# Reviewing a minibinder against a PemK-like protein

The starting design is a 63-residue minibinder that lays two helices against a PemK-like protein from Acidithiobacillus.

Target sequence: MNIERMDPGDVVYGPFPAKVIKDATKMNHYCLVLSVDRDSGLFLAAIGTSNHIDSSPLPTELLVSRQEDIRKAKLKKPTRFDVSEMAWLSADVFVECGNIRFSQKLIYGFFKSCKAAGLLKEEEYD

Starting binder: FAERVLRVMDEAGDFFRRKLREIRAEAVREGLSPAEVRRRIEQAKAEGIAYLFRGLLEIARSQ

In silico complex, binder last:
């Protein structure tokens, strides 16, 4: 997709690199856009997975499971975004979907996932 | 709150852009090898992630 159209909070679909691709059959994932550099065409992505959504998500995972949220994010099914699994990726090979900016609850959830990943102090919000 | 989080995410992208511009300038000025340029880019990628989370921590402390 065109990097100029990409903003933080977007949901995009495309290849996530080798740490999770031990087998080429699982190359493409929904990803959450965390940051964008329009000069280089790179964006910071958190990996998404749709597998085993009936389990409680890990504390580091943002779950998008409400049907309204799924529709607005333009996901095909419930998805978990793991903020502990990030990479700077090229926008050229990604397809635009929706976004999570519509929901303060999802943005708070993203923030809590960062805290669970040890990136923030827990008692500093609420 | 959500607007502040999204703004920090945007600012981290601007920070990363500045780091890459610096690396490109250094490559020309100092004649850096492609391997050294790649190494500095990987460091900038890690620094961009750190910058993002420092910004989010500041939001957490102000709440």
């Amino acid at each position: 997709m065109n990097i100029e159209r990409m903003d933080p909070g977007d949901v995009v679909y495309g290849p996530f690199p080798a740490k999770v691709i031990k087998d080429a059959t699982k190359m493409n994932h929904y990803c959450l856009v965390l940051s964008v550099d329009r000069d280089s065409g790179l964006f910071l992505a958190a990996i998404g997975t749709s597998n085993h959504i009936d389990s409680s998500p890990l504390p580091t995972e943002l779950l998008v499971s409400r049907q309204e949220d799924i529709r607005k994010a333009k996901l095909k099914k419930p998805t978990r975004f793991d903020v502990s699994e990030m990479a700077w990726l090229s926008a050229d090979v990604f397809v635009e979907c929706g976004n999570i900016r519509f929901s303060q609850k999802l943005i708070y959830g993203f923030f809590k996932s960062c805290k669970a990943a040890g990136l923030l102090k827990e008692e500093e919000y609420d | 709150f959500a607007e502040r989080v999204l703004r920090v995410m945007d600012e981290a992208g601007d920070f990363f852009r500045r780091k890459l511009r610096e690396i490109r300038a250094e490559a020309v000025r100092e004649g850096l090898s492609p391997a050294e340029v790649r190494r500095r880019i990987e460091q900038a990628k890690a620094e961009g992630i750190a910058y993002l989370f420092r910004g989010l921590l500041e939001i957490a402390r102000s709440q």

The binder's first helix runs from the target's helix around Ile107 and Phe110, across the strand carrying Leu34 and Ser35, to Asp39. Its second returns past the target's Trp88 and Met86 toward Leu120 and Phe111.

All structures and binding outcomes here are predictions, with no experimental measurement behind them. Each step makes substitutions in the incumbent, the best binder so far, and is compared with it.

## Step 1: lysine 45 to leucine, arginine 61 to glutamate

Lys45 rests against the target's Trp88 and forms a backbone hydrogen bond with it; Arg61 has no consistent partner. The binder bearing both substitutions is predicted to stick far worse than the incumbent.

No reliable binding arrangement emerges. Branched leucine may fit Trp88 poorly, while glutamate reverses a charge near the target's acidic tail; either could be responsible.

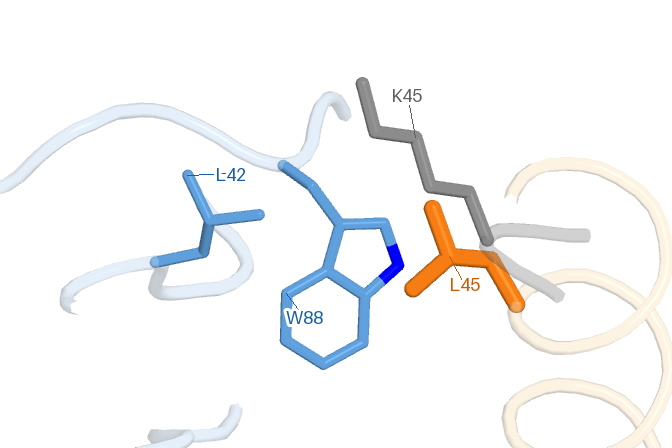
Lysine 45 to leucine, overlaid on the incumbent's pose near Leu42 and Trp88, with the old side chain gray, the new orange and target residues blue. The close-ups each come from a single predicted structure, whose polar contacts are dashed; the text follows the consensus of the predictions, so the two can differ.

## Step 2: leucine 20 to phenylalanine, leucine 56 to tryptophan

Leu20 grazes the target's Asp37 and Ser40, and Leu56 sits against its Phe110 and Leu120. The predicted effect on binding is strongly unfavorable.

The variant cannot be placed with confidence. Both side chains grow, and tryptophan may overfill the hydrophobic space that leucine occupies.

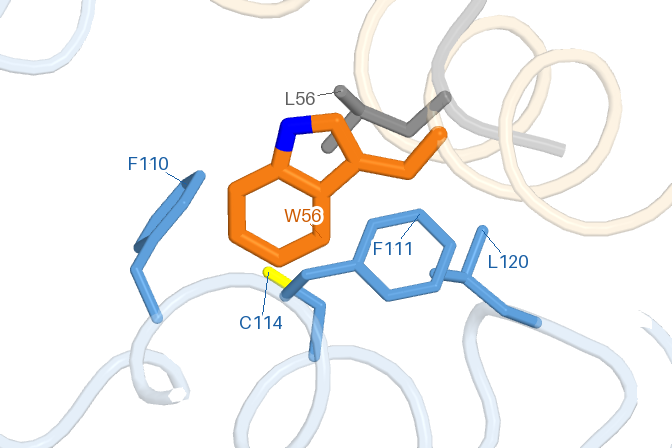
Leucine 56 to tryptophan, overlaid on the incumbent's pose near Phe110, Phe111, Cys114 and Leu120.

## Step 3: leucine 6 to valine, phenylalanine 53 to leucine

Leu6 lies along the target's Arg101, while Phe53 meets its Met86, Cys114 and Leu119. I read the prediction as a large loss for binding.

No dependable pose remains. Both replacements are smaller and may leave gaps, though their effects cannot be separated.

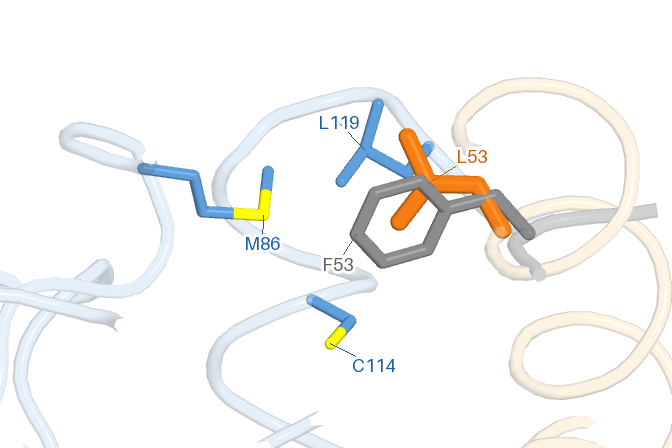
Phenylalanine 53 to leucine, overlaid on the incumbent's pose near Met86, Cys114 and Leu119.

## Step 4: leucine 52 to tyrosine, arginine 61 to tyrosine

Leu52 touches the target's Leu34, and Arg61 makes no lasting contact. Carrying two tyrosines, the binder is expected to bind much worse than the incumbent.

Its position on the target is uncertain. A ring and hydroxyl may crowd Leu34, but losing Arg61 could also matter.

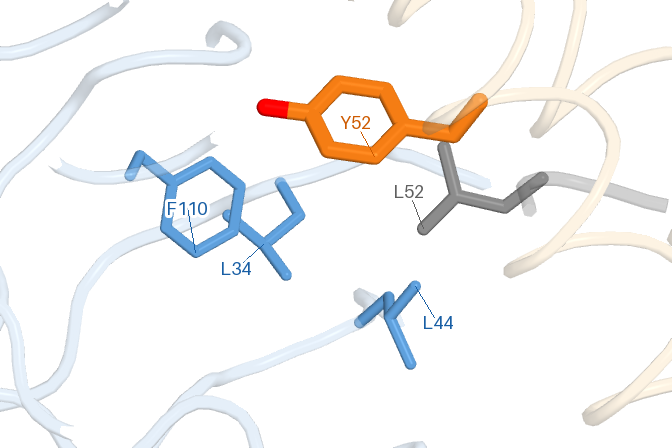
Leucine 52 to tyrosine, with the target's Leu34, Leu44 and Phe110.

## Step 5: leucine 52 to tryptophan, phenylalanine 53 to leucine

These neighbors cover the target's Leu34 and its Met86, Cys114 and Leu119, respectively. With both substitutions in place, the modelled binder badly underperforms the incumbent.

No convincing complex forms. Shifting bulk between adjacent helical positions probably fails to preserve the fit, since they point in different directions.

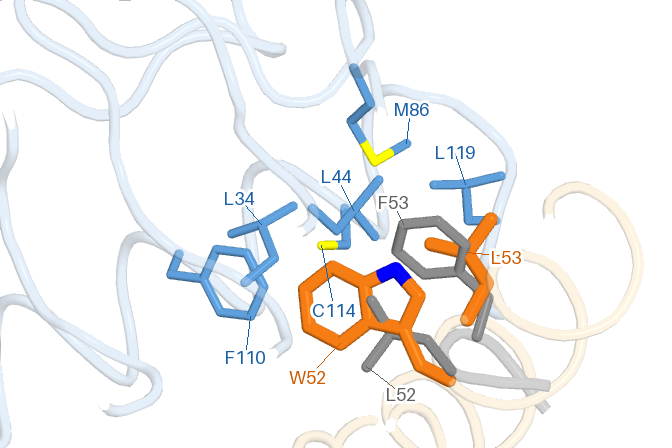
Leucine 52 to tryptophan and phenylalanine 53 to leucine, overlaid on the incumbent's pose near Leu34, Met86, Phe110 and Cys114.

## Step 6: leucine 6 to aspartate, leucine 57 to asparagine

Leu6 contacts the target's Arg101, and Leu57 its Leu120. Once these substitutions are made, the binder is predicted to grip far more loosely than the incumbent.

The pose is unresolved. Aspartate could in principle pair with Arg101, but two short polar side chains probably sacrifice too much nonpolar contact and helix stability.

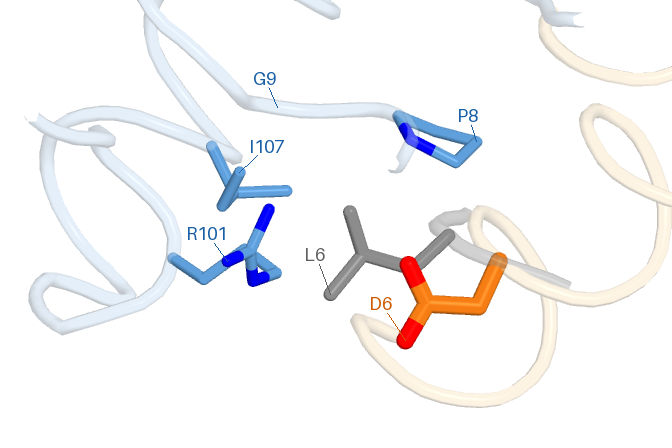
Leucine 6 to aspartate, overlaid on the incumbent's pose near Pro8, Arg101 and Ile107.

## Step 7: phenylalanine 53 to arginine, leucine 57 to methionine

Phe53 lies against the target's Met86, Cys114 and Leu119, with Leu57 on its Leu120. This variant is predicted to stick about as well as the incumbent, which is retained.

Arg53 hydrogen-bonds to the target's Ser84 backbone and leans on Lys121 despite their like charges. Met57 only skims the target, while the binder's Ile49 gains contact with Trp88 and its Leu52 with Met86. These new interactions may offset the lost ones, so a ring at 53 appears dispensable in this combination.

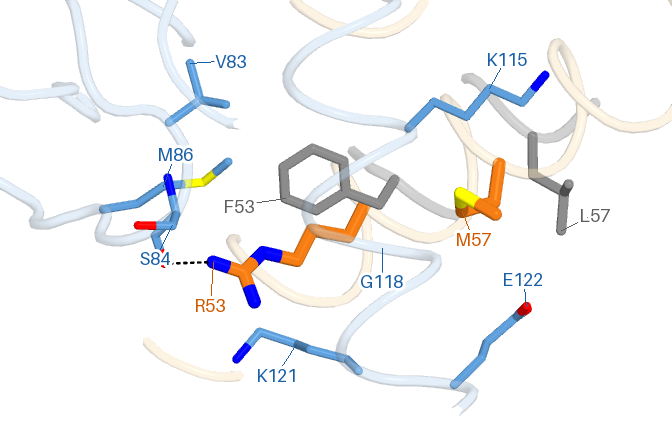
Phenylalanine 53 to arginine and leucine 57 to methionine, with target residues including Ser84, Met86 and Lys121.

## Step 8: alanine 2 to glycine, glycine 13 to valine

Ala2 nestles against the target's Gln104 and Ile107; Gly13 brushes its Ser35, Val36 and Asp37. The computed effect on binding is heavily unfavorable.

No trustworthy placement is found. Valine may push the helix off the target's strand, while glycine at 2 removes a methyl contact and may fray the helix.

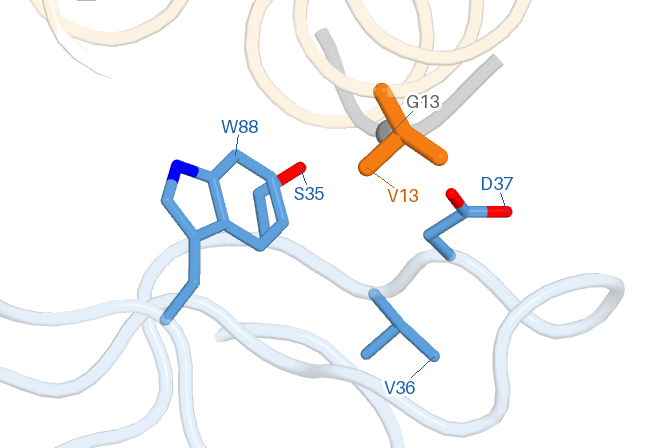
Glycine 13 to valine, with the target's Ser35, Val36, Asp37 and Trp88.

## Step 9: alanine 12 to serine, alanine 46 to arginine

Ala12 lightly touches the target's Ser35, and Ala46 has no regular partner. I read this pair as a predicted gain for binding, and it becomes the incumbent.

Ser12 hydrogen-bonds to Ser35, while Arg46 finds no steady contact. The binder's Met9 loses its backbone bond to Ser35, and its Ile49 leaves Met86. Serine's small hydroxyl is the more obvious explanation, but neither substitution is tested alone.

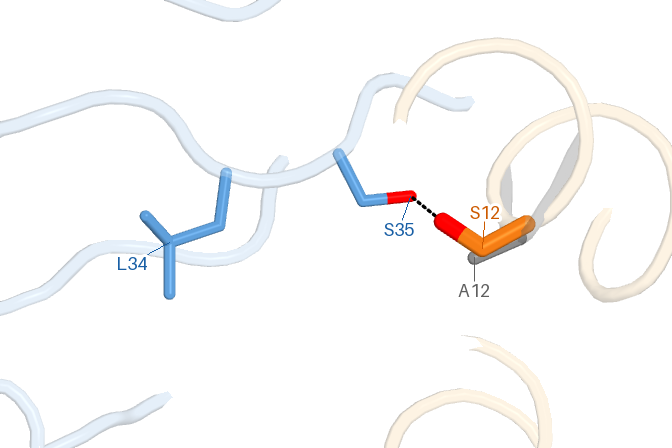
Alanine 12 to serine, with the target's Leu34 and Ser35.

## Step 10: arginine 61 to isoleucine

In the current incumbent, Arg61 forms a salt bridge with the target's Glu122. Carrying isoleucine, the binder is expected to bind far worse.

The model yields no firm pose. Isoleucine cannot pair with glutamate and suits an exposed helix end poorly. Arg61 may therefore have contributed to the losses in steps 1 and 4, although a bridge absent from the starting design seems an incomplete explanation.

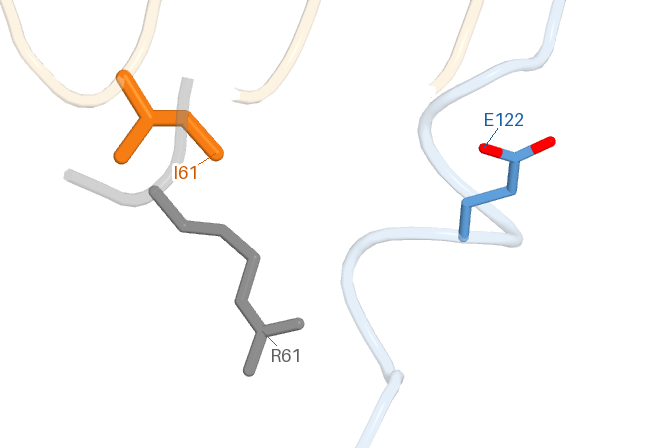
Arginine 61 to isoleucine, with the target's Glu122.

## Step 11: phenylalanine 1 to methionine, aspartate 10 to glutamate

Phe1 rests on the target's Tyr108 and Phe111, while Asp10 only just reaches its Pro8 and Arg38. With both substitutions in place, the binder outperforms the incumbent in prediction and replaces it.

Met1 keeps both aromatic partners. The longer Glu10 forms a salt bridge with the target's Arg38 but also approaches the like-charged Asp7. The binder's Val5 and Leu56 now reach Phe111, perhaps because flexible methionine allows closer packing. Credit cannot be assigned to either substitution.

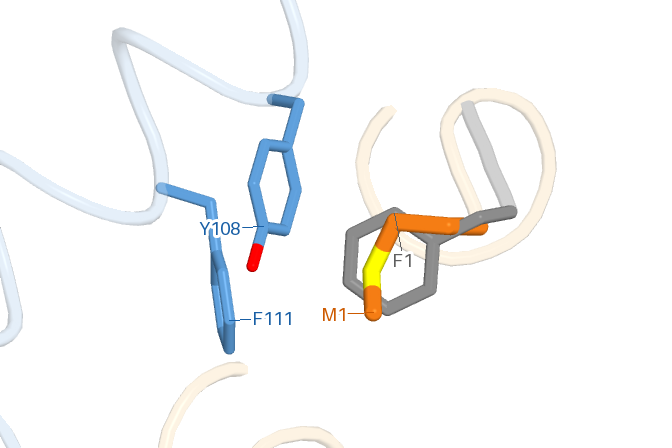
Phenylalanine 1 to methionine, with the target's Tyr108 and Phe111.

## Step 12: alanine 2 to leucine, phenylalanine 16 to histidine

Ala2 faces the target's Gln104 and Ile107, and Phe16 lies against its Asp37, Leu42 and Trp88. Once both are replaced, the predicted grip is much looser than the incumbent's.

The binder has no well-defined placement. Leucine may be too large at 2, and histidine too polar for Leu42 and Trp88.

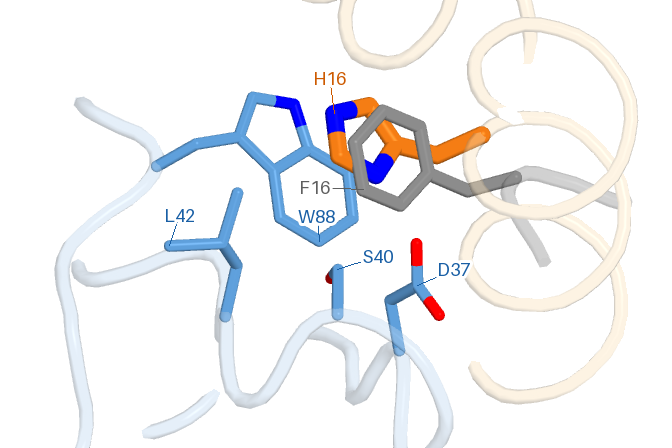
Phenylalanine 16 to histidine, with the target's Asp37, Ser40, Leu42 and Trp88.

## Step 13: alanine 2 to isoleucine, glycine 13 to serine

Ala2 still meets the target's Gln104 and Ile107, while Gly13 now makes a backbone hydrogen bond with its Ser35. The binder bearing this pair is predicted to stick far worse than the incumbent.

The docking is again unreliable. Both sites may be too tight for added atoms, though neither is varied alone.

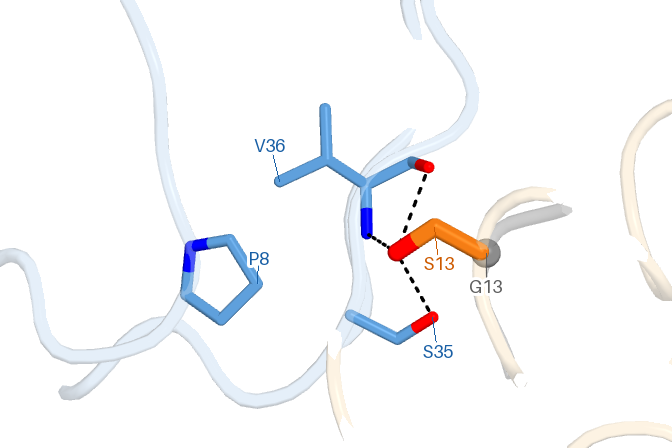
Glycine 13 to serine, with the target's Pro8, Ser35 and Val36.

## Step 14: valine 5 to isoleucine

Val5 sits among the target's Ile107, Phe110 and Phe111. The predicted effect on binding is favorable, and this variant becomes the incumbent.

Ile5 keeps the same partners. Its extra carbon probably fills the hydrophobic patch more completely while preserving valine's branched shape.

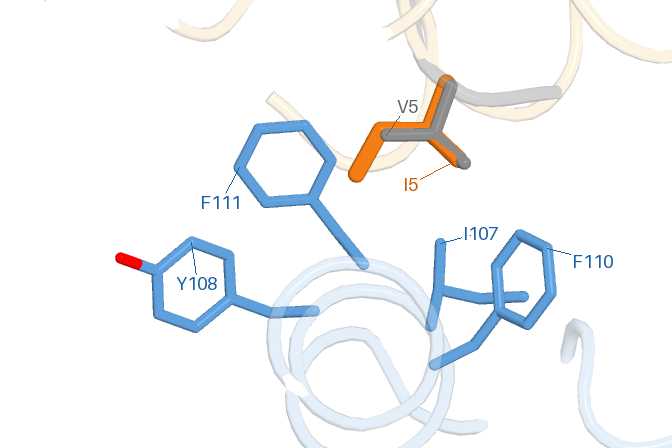
Valine 5 to isoleucine, with the target's Ile107, Tyr108, Phe110 and Phe111.

## Step 15: glutamate 10 to leucine, leucine 56 to threonine

Glu10 pairs with the target's Arg38 near Asp7, and Leu56 contacts its Phe110, Phe111 and Leu120. I read the prediction as a major loss for binding.

The pose shifts. Leu10 only grazes Pro8 and Ser35, and Thr56 retains just Phe111. The binder's Met1, Phe53 and Leu57 lose the target's Phe111, Leu119 and Leu120, respectively. Threonine is probably too short and polar to hold this cluster together.

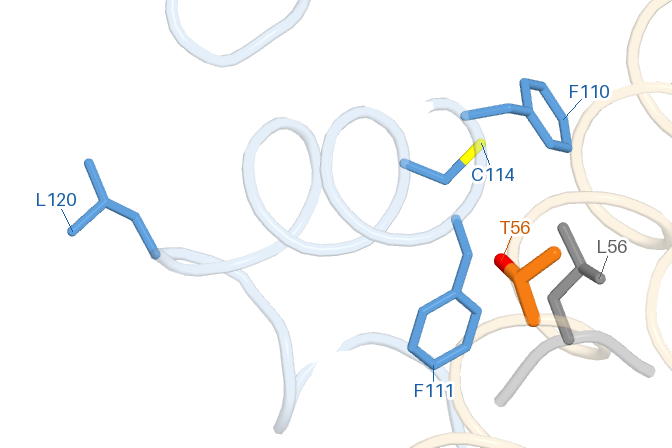
Leucine 56 to threonine, with the target's Phe110, Phe111, Cys114 and Leu120.

## Step 16: glutamate 10 to leucine

Glu10, between the target's Arg38 and Asp7, now changes alone. Carrying leucine, the binder is expected to bind much like the incumbent, which stays.

Leu10 settles against the target's Pro8. That contact and relief from Asp7's repulsion may balance the lost salt bridge. The result points to Thr56 as the main liability in step 15.

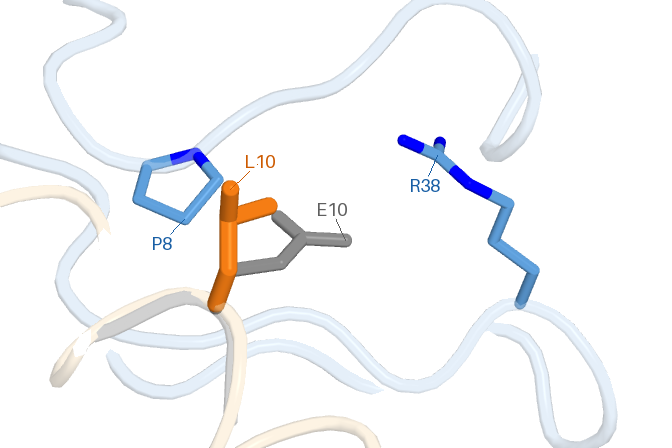
Glutamate 10 to leucine, with the target's Pro8 and Arg38.

## Step 17: arginine 21 to lysine, leucine 56 to arginine

Arg21 forms a salt bridge with the target's Asp39, and Leu56 lies among its Phe110, Phe111 and Leu120. With these substitutions in place, the modelled binder falls far short of the incumbent.

No credible pose results. Lysine preserves the charge at 21, so burying arginine among hydrophobic residues is the likelier cause.

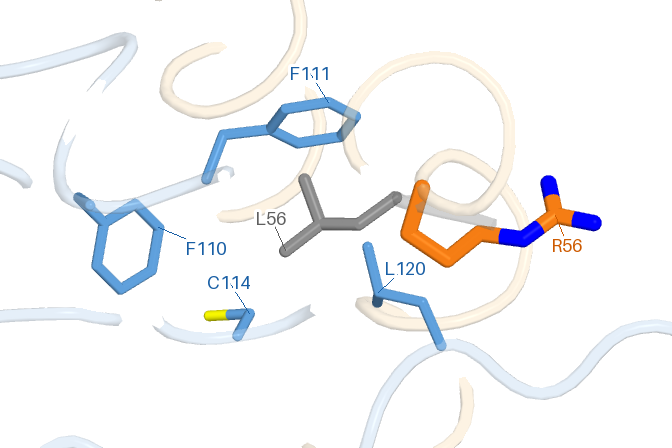
Leucine 56 to arginine, overlaid on the incumbent's pose near Phe110, Phe111, Cys114 and Leu120.

## The final design

The best design comes from step 14 and carries Met1, Ile5, Glu10, Ser12 and Arg46. It has a confidently modelled interface and is predicted to bind far better than the start.

Final binder: MAERILRVMEESGDFFRRKLREIRAEAVREGLSPAEVRRRIEQAKREGIAYLFRGLLEIARSQ

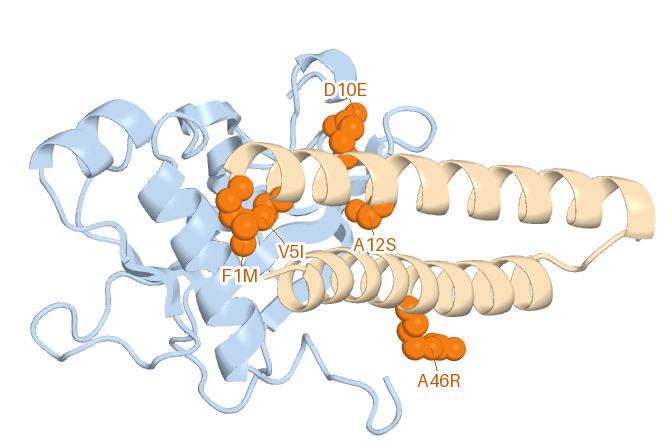
The final complex, with the target pale blue, the binder pale orange and side chains that differ from the start as orange spheres.

## What this target wants

The predictions favor closely fitted hydrophobic side chains over the target's Ile107, Phe110, Phe111 and Leu120. The best evidence supports isoleucine at binder position 5 and leucine at 56, where every variant with a bulkier, polar or charged replacement fares far worse. Met1, Leu6, Met9, Phe53 and Leu57 extend this surface, while Phe16 and Lys45 cover the target's Trp88.

Small residues appear to suit the close approaches: alanine at 2, glycine at 13, and serine at 12 to bond with the target's Ser35. At the edges, the predictions favor keeping Arg21 opposite the target's Asp39 and retaining Arg61, although its bridge to Glu122 is not a steady feature of the final model. Position 10 accepts glutamate or leucine, and 53 tolerates arginine alongside Met57.

The substitutions to avoid, mostly on evidence from pairs, are added bulk at 2, 13 and 52, shorter side chains at 6 and 53, and polar replacements at 16 and 57.